The target is a large polyvalent protein associated domain-containing protein from Alistipes, possibly a single domain of it.

Target sequence: MSYSVSPELYRETAVRLADALDGGGYFSGSVRFAFGGMECRLTASVIVCRRRESLPEGDVDAVADLVPVWWEFHTADGEGEVANDFSFSEMKAYL

Starting binder sequence: QKNSRRKITEEEFKELLELLKEIAKEKGLTIDIDDNVFAQLYSVFKNMSYDDFKEIVEEYRKKQ

Here is the predicted structure of the unmutated complex.
């Protein structure tokens, strides 16, 4: 029995991971949240690739890519962990 | 045939990370990891096989 990850869940996960990144080249940690009756957790170690971008307010080093070294995505309902079809590559499309 | 899951050494990790930085630079991107973060990375990656990280680097090289 498998929980199908929706585009909306991918977007939520991407937003939460992006918010957890600081300014460095490496992130290792977890983001946890509830979505549609599921308790969700992305645990990942990622290398962060950035591109210098010129904005009206000045140059910034914007996140341009994530290289996942290791990741797990867990979904659980009130009865326990439920398998899912999360793809890190799919989530990256929403960064 | 190479199918080993041997543990990556610190030196091997450094070399692969530097290669990944080089590949990113060719794509117009930067990876900024200082010495303190490097030590944390290695401590996390000790249980990762050399071949697994090498595959990550090689896949990144091949993709746009």
């Amino acid at each position: 029995m498998s929980y199908s990850v929706s585009p909306e869940l991918y977007r939520e996960t991407a937003v939460r991971l992006a918010d957890a990144l600081d300014g460095g080249g490496y992130f290792s940690g977890s983001v946890r949240f509830a979505f549609g009756g599921m308790e969700c957790r992305l645990t990942a170690s990622v290398i962060v690739c950035r591109r210098r971008e010129s904005l009206p307010e000045g140059d910034v080093d914007a996140v341009a890519d994530l290289v996942p070294v290791w990741w797990e995505f867990h979904t659980a309902d009130g009865e326990g962990e439920v398998a899912n079809d999360f793809s890190f590559s799919e989530m990256k499309a929403y960064l | 045939q190479k199918n080993s899951r041997r543990k990556i050494t610190e030196e091997e990790f450094k070399e692969l990370l530097e290669l990944l930085k080089e590949i990113a630079k060719e794509k117009g991107l930067t990876i900024d990891i200082d010495d303190n973060v490097f030590a944390q990375l290695y401590s996390v990656f000790k249980n990762m096989s050399y071949d697994d990280f090498k595959e990550i680097v090689e896949e990144y090289r091949k993709k746009q």

No value here was measured at a bench: every structure, and every verdict on binding, comes out of a computer model.

The first mutant carries L29->M, and it is predicted to be neutral against the starting design, which is the first reference. Binder residue 29 sits in the loop after helix 1, where the leucine rests against the target's C49, R50, R51 and A64. The methionine keeps C49, R50 and A64, reaches D65 and gives up its own contact with R51, while the backbone of the binder's K27 gains a hydrogen bond to R51. Both side chains are greasy and similar in size, which probably explains the even result. The reference stays as it was.

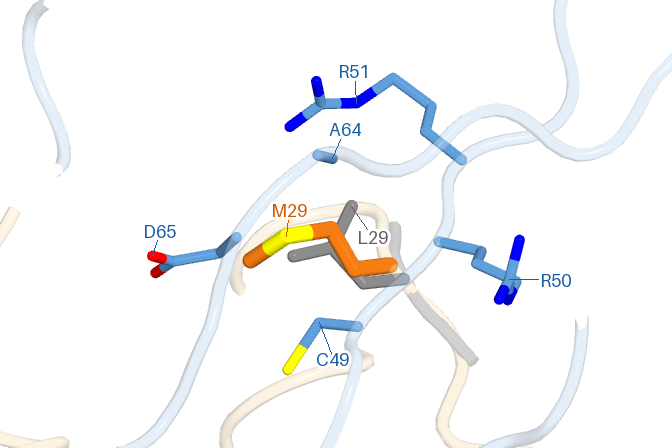
Close-up of L29->M, with the old side chain in gray, the new one in orange and the target's C49, R50, R51, A64 and D65 in blue. Here and below, any dashes link polar atoms that lie close in one sampled model; the text goes by what most predictions agree on, which may be fewer bonds.

Next comes K63->S, near the binder's C-terminal end, and this mutant is more likely to bind, by the model. The swap trades a long, positively charged side chain for a small, neutral, polar one. Neither the lysine nor the serine has a lasting contact with the target, so the interface doesn't explain the gain. K63->S is carried forward, and the design containing it becomes the reference.

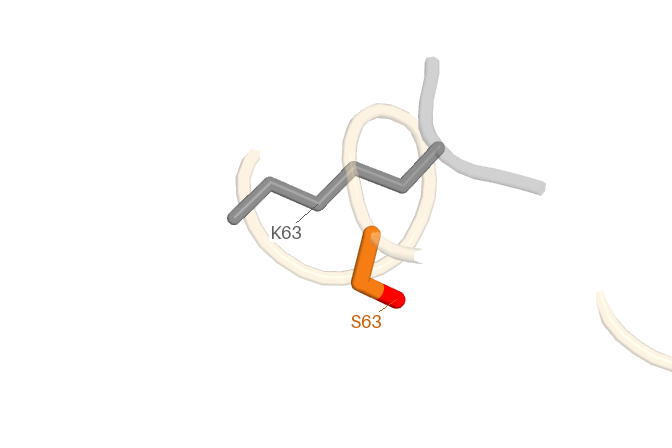
Close-up of K63->S, where no target residue is close enough to be drawn.

K25->A, on helix 1 of the binder, is predicted to be neutral. The lysine makes no steady contact with the target, and neither does the alanine. Losing a charge and most of a side chain probably matters little here because the position lies away from the contact surface. The reference does not change.

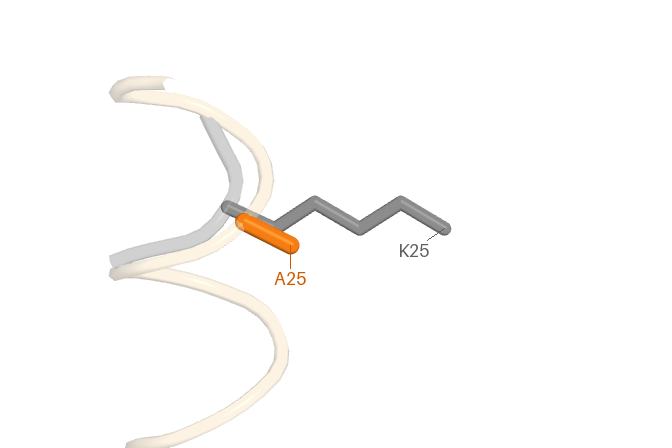
Close-up of K25->A, a helix 1 position with no target residue near enough to show.

L29->M returns, this time on the reference that contains S63, and the prediction is again neutral. The methionine now keeps all four of the leucine's neighbors, the target's C49, R50, R51 and A64, and adds D65. The backbone of the binder's K27 again gains a hydrogen bond to R51. These extra contacts bring no predicted benefit, a reminder that a longer contact list is not the same as tighter binding. L29 remains in the reference.

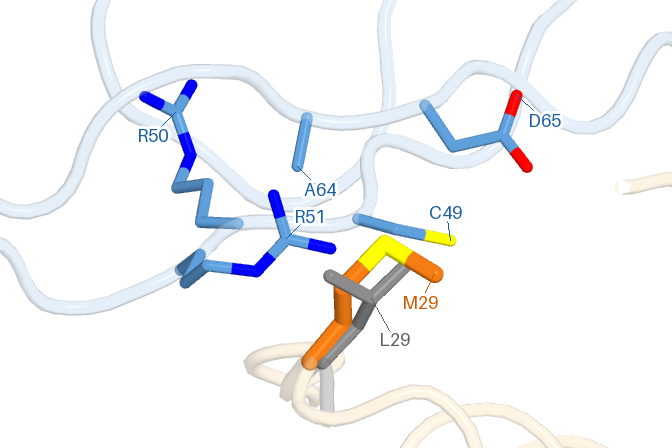
Close-up of L29->M in the design carrying S63, with the target's C49, R50, R51, A64 and D65.

The S43->K mutant makes no real difference, by the model. Position 43 is on helix 2 of the binder, and the small serine there has no steady target contact. The lysine is much longer and brings a positive charge, yet it finds no lasting partner on the target either, which fits a neutral outcome. The reference keeps S43.

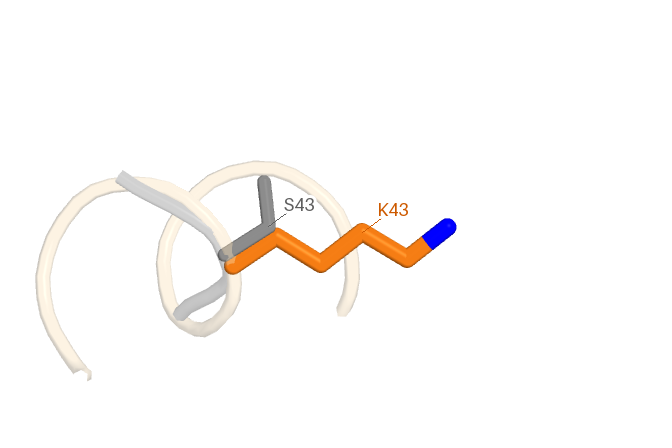
Close-up of S43->K on helix 2, with no target residue within drawing distance.

L20->Y is predicted to be strongly deleterious. In the reference, L20 on helix 1 lies against the target's I47, one greasy side chain on another. With tyrosine in its place, the model no longer settles on a binding arrangement it trusts, so there are no new contacts to read. Tyrosine is bulkier than leucine and carries a polar hydroxyl, and one or both of these probably suits the spot badly. The swap is dropped.

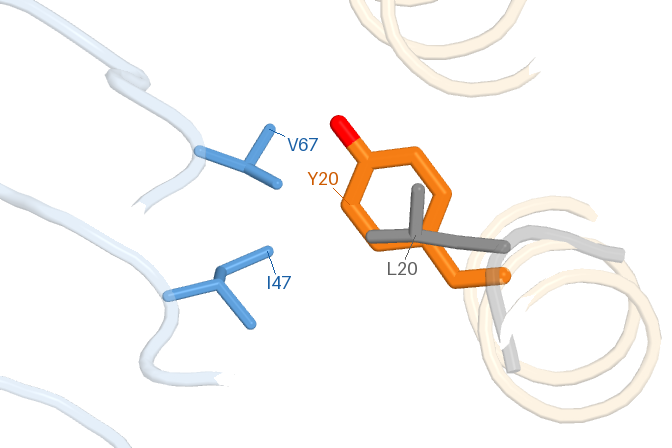
Close-up of L20->Y beside the target's I47 and V67.

V37->L, at a helix 2 position, is predicted to be neutral. The valine touches the target's Y26; the slightly larger leucine touches G24 instead. Elsewhere, the binder's Y60 loses its contact with the target's C49. Exchanging one greasy side chain for another changes little in the chemistry, which may be why the prediction barely moves. V37 stays in the reference.

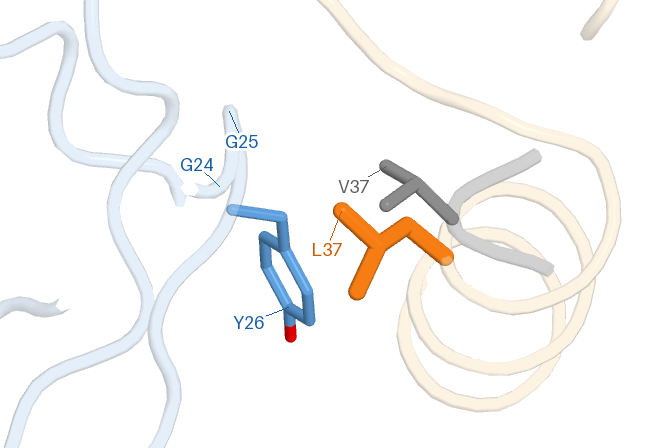
Close-up of V37->L with the target's G24, G25 and Y26.

L20->E goes back to the helix 1 position facing the target's I47, and it is far less likely to bind, by the model. Once more the prediction offers no dependable placement of the binder. Glutamate is negatively charged, and the likely problem is that a charge gains nothing from a greasy neighbor like I47. The reference holds on to L20.

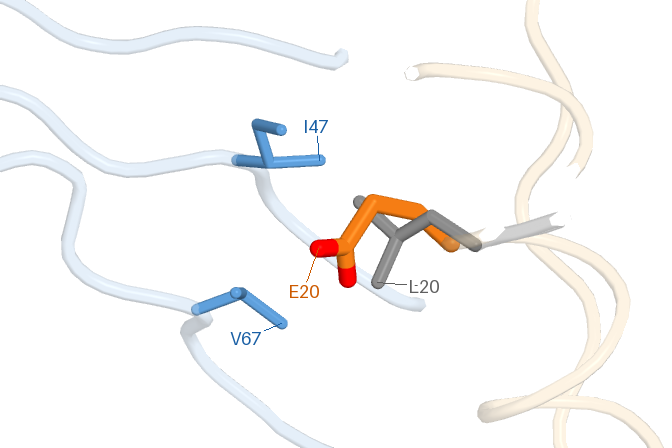
Close-up of L20->E beside the target's I47 and V67.

F53->A, on helix 3 of the binder, is predicted to be beneficial. The swap removes a large aromatic ring and leaves a single methyl group. Neither side chain has a steady contact with the target, so the interface gives no reason for the improvement, and any effect on the binder itself would be a guess. A53 joins S63 in the new reference.

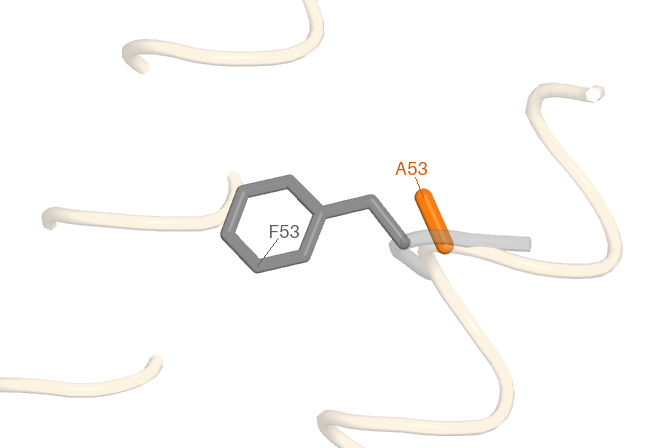
Close-up of F53->A on helix 3, with no target residue close enough to appear.

K27->P is predicted to be strongly deleterious. K27 is near the end of helix 1, just before the loop that runs along the target, and its side chain has no steady target contact. With proline there, the model finds no binding arrangement it can stand behind. Proline is rigid and lacks the backbone N-H that other residues have, so it probably disturbs the local shape of the chain rather than a side-chain contact. K27 stays.

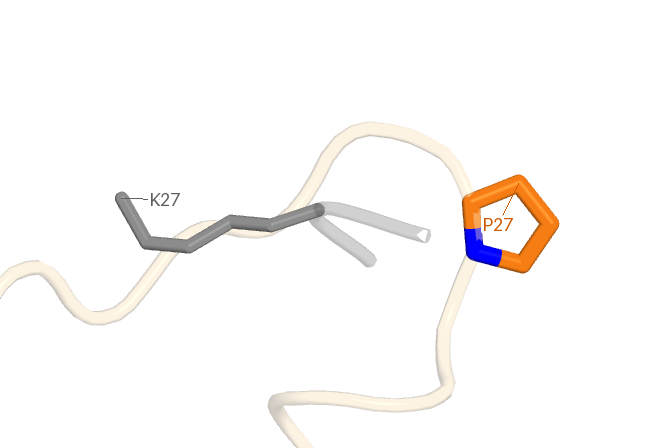
Close-up of K27->P, with the mutant laid onto the earlier design's pose and no target residue near enough to draw.

V37->E is predicted to be beneficial. The valine in the reference only rests against the target's Y26. The glutamate keeps that contact, adds one with G25, and its side chain forms a hydrogen bond to the backbone of G25. The binder's I33 also gains a contact with G25, while T30 loses a hydrogen bond to the backbone of R50. The new polar partner for the glutamate is a plausible source of the gain, since the valine could not form such a bond. E37 is carried forward, alongside S63 and A53.

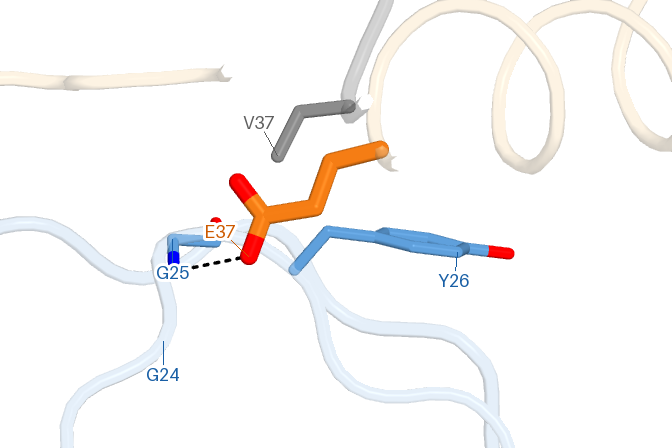
Close-up of V37->E with the target's G24, G25 and Y26.

L29->M is tried on this newer reference too, and the mutant is once more predicted to be neutral. As before, the methionine holds the leucine's contacts with the target's C49, R50, R51 and A64 and adds D65, and the backbone of K27 gains a hydrogen bond to R51. The site appears to accept either greasy side chain without preference. The reference retains L29.

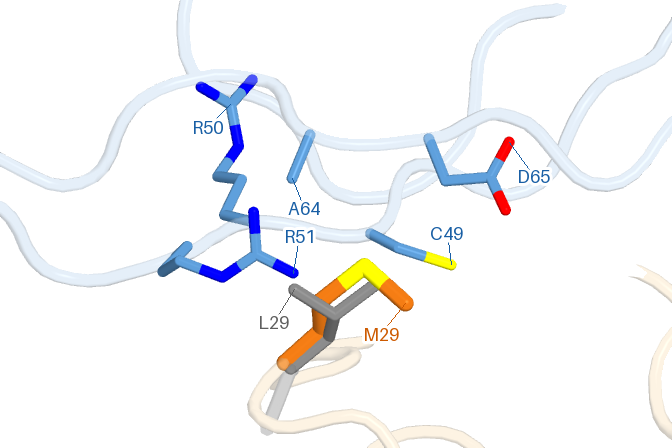
Close-up of L29->M in the design carrying E37, with the target's C49, R50, R51, A64 and D65.

I31->Y, in the binder's loop, is far less likely to bind, by the model. The isoleucine sits against the target's I47 and C49, and the tyrosine still touches both. Around it, though, E37 loses its packing against G25, and Y60 trades its contact with C49 for a hydrogen bond to D65. Tyrosine's larger, partly polar side chain may fit poorly here, though the contacts alone don't account for so large a drop. I31 remains.

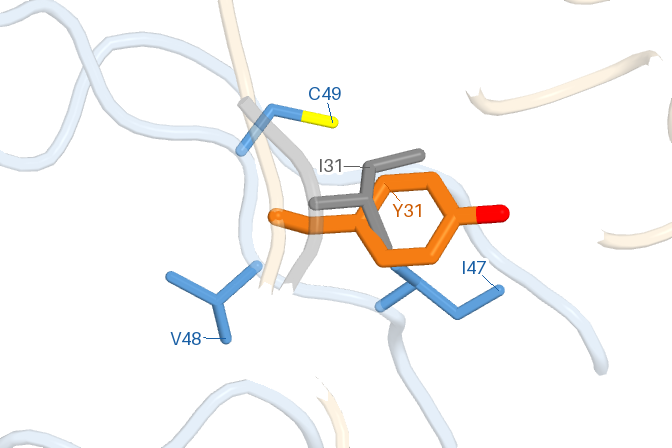
Close-up of I31->Y with the target's I47, V48 and C49.

Q40->E, on helix 2, is predicted to be neutral. Glutamine and glutamate are nearly the same size, and both rest against the target's Y26. The swap adds a negative charge, but the contact survives it, and the charge seems to find neither a partner nor a penalty. The reference is unchanged.

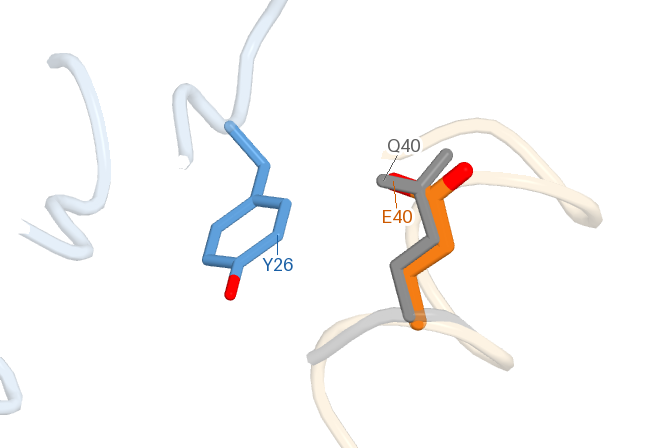
Close-up of Q40->E beside the target's Y26.

The K62->N mutant, altered near the end of helix 3, is level with the reference in the model's ranking. Neither the lysine nor the shorter, uncharged asparagine has a steady contact with the target. With nothing at the interface gained or lost, a neutral prediction is unsurprising. K62 stays.

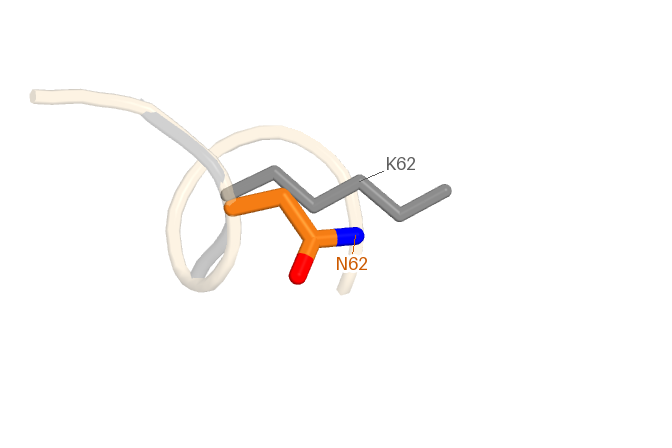
Close-up of K62->N, with no target residue close enough to be drawn.

L41->N, on helix 2, is predicted to be deleterious. The leucine lies against the target's Y26 and I47, and the asparagine touches the same two residues, while E37 even picks up a contact with G24. What changes is the chemistry: asparagine's polar amide is probably a poorer match than leucine for these largely greasy neighbors. The reference keeps L41.

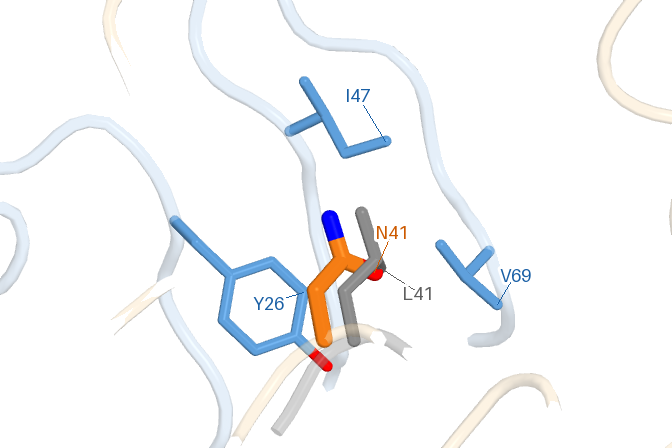
Close-up of L41->N with the target's Y26, I47 and V69.

L29->V shortens the loop side chain, and the outcome is predicted to be neutral. The valine keeps the target's C49 and R51 but loses R50 and A64. Meanwhile the backbone of the binder's G28 gains a hydrogen bond to R51, and E37 gains a contact with G24. These gains may offset the smaller greasy surface. L29 is retained.

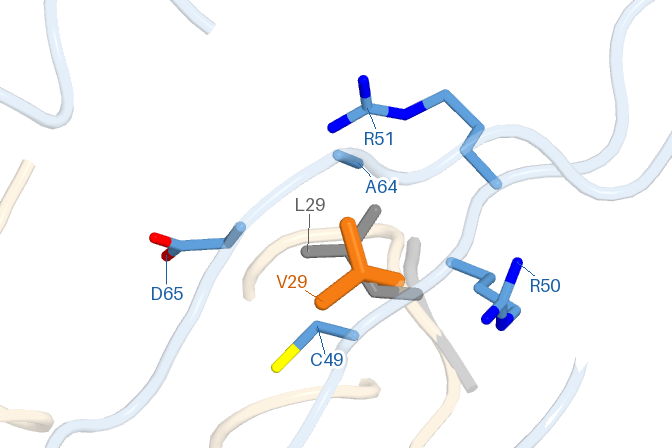
Close-up of L29->V with the target's C49, R50, R51, A64 and D65.

The overall best is therefore the design carrying K63->S, F53->A and V37->E, which the model ranks far above the starting design.

Final binder sequence: QKNSRRKITEEEFKELLELLKEIAKEKGLTIDIDDNEFAQLYSVFKNMSYDDAKEIVEEYRKSQ

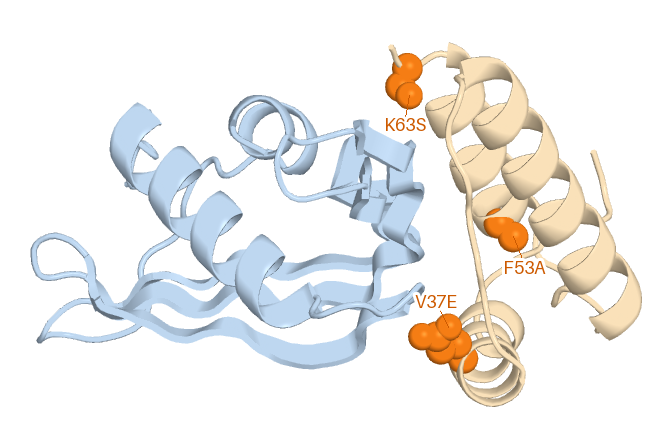
The whole final complex, with the target in pale blue, the binder in pale orange and the side chains that differ from the start as orange spheres.

What the predictions favor is a binder that lays greasy side chains along the target's strands and meets its G24-G25 loop with a well-placed polar group. L20 and I31, both near the target's I47, are the least forgiving contact positions tried. Leucine is favored at 20, where tyrosine and glutamate both fail badly, and isoleucine at 31, where tyrosine does. L41, against Y26 and I47, also wants to stay greasy, since asparagine costs predicted binding even with its contacts intact.

Position 29 is more relaxed: leucine, methionine and valine all rank alike, so a greasy side chain suffices, though nothing polar was tried. At 37, glutamate is favored over valine, probably through its hydrogen bond to the backbone of G25, while leucine brought no gain. Position 40 takes glutamine or glutamate equally well. F45 and I56 against V69, and Y60 against C49 and V67, complete the final interface, but they were never varied, so their importance is untested.

Proline at 27 is best avoided, even though that side chain has no steady contact of its own. Away from the interface, swaps at 25, 43 and 62 change little, whereas K63->S and F53->A are both predicted to help for reasons the contacts don't reveal. Those two are better treated as observations about this design than as general rules.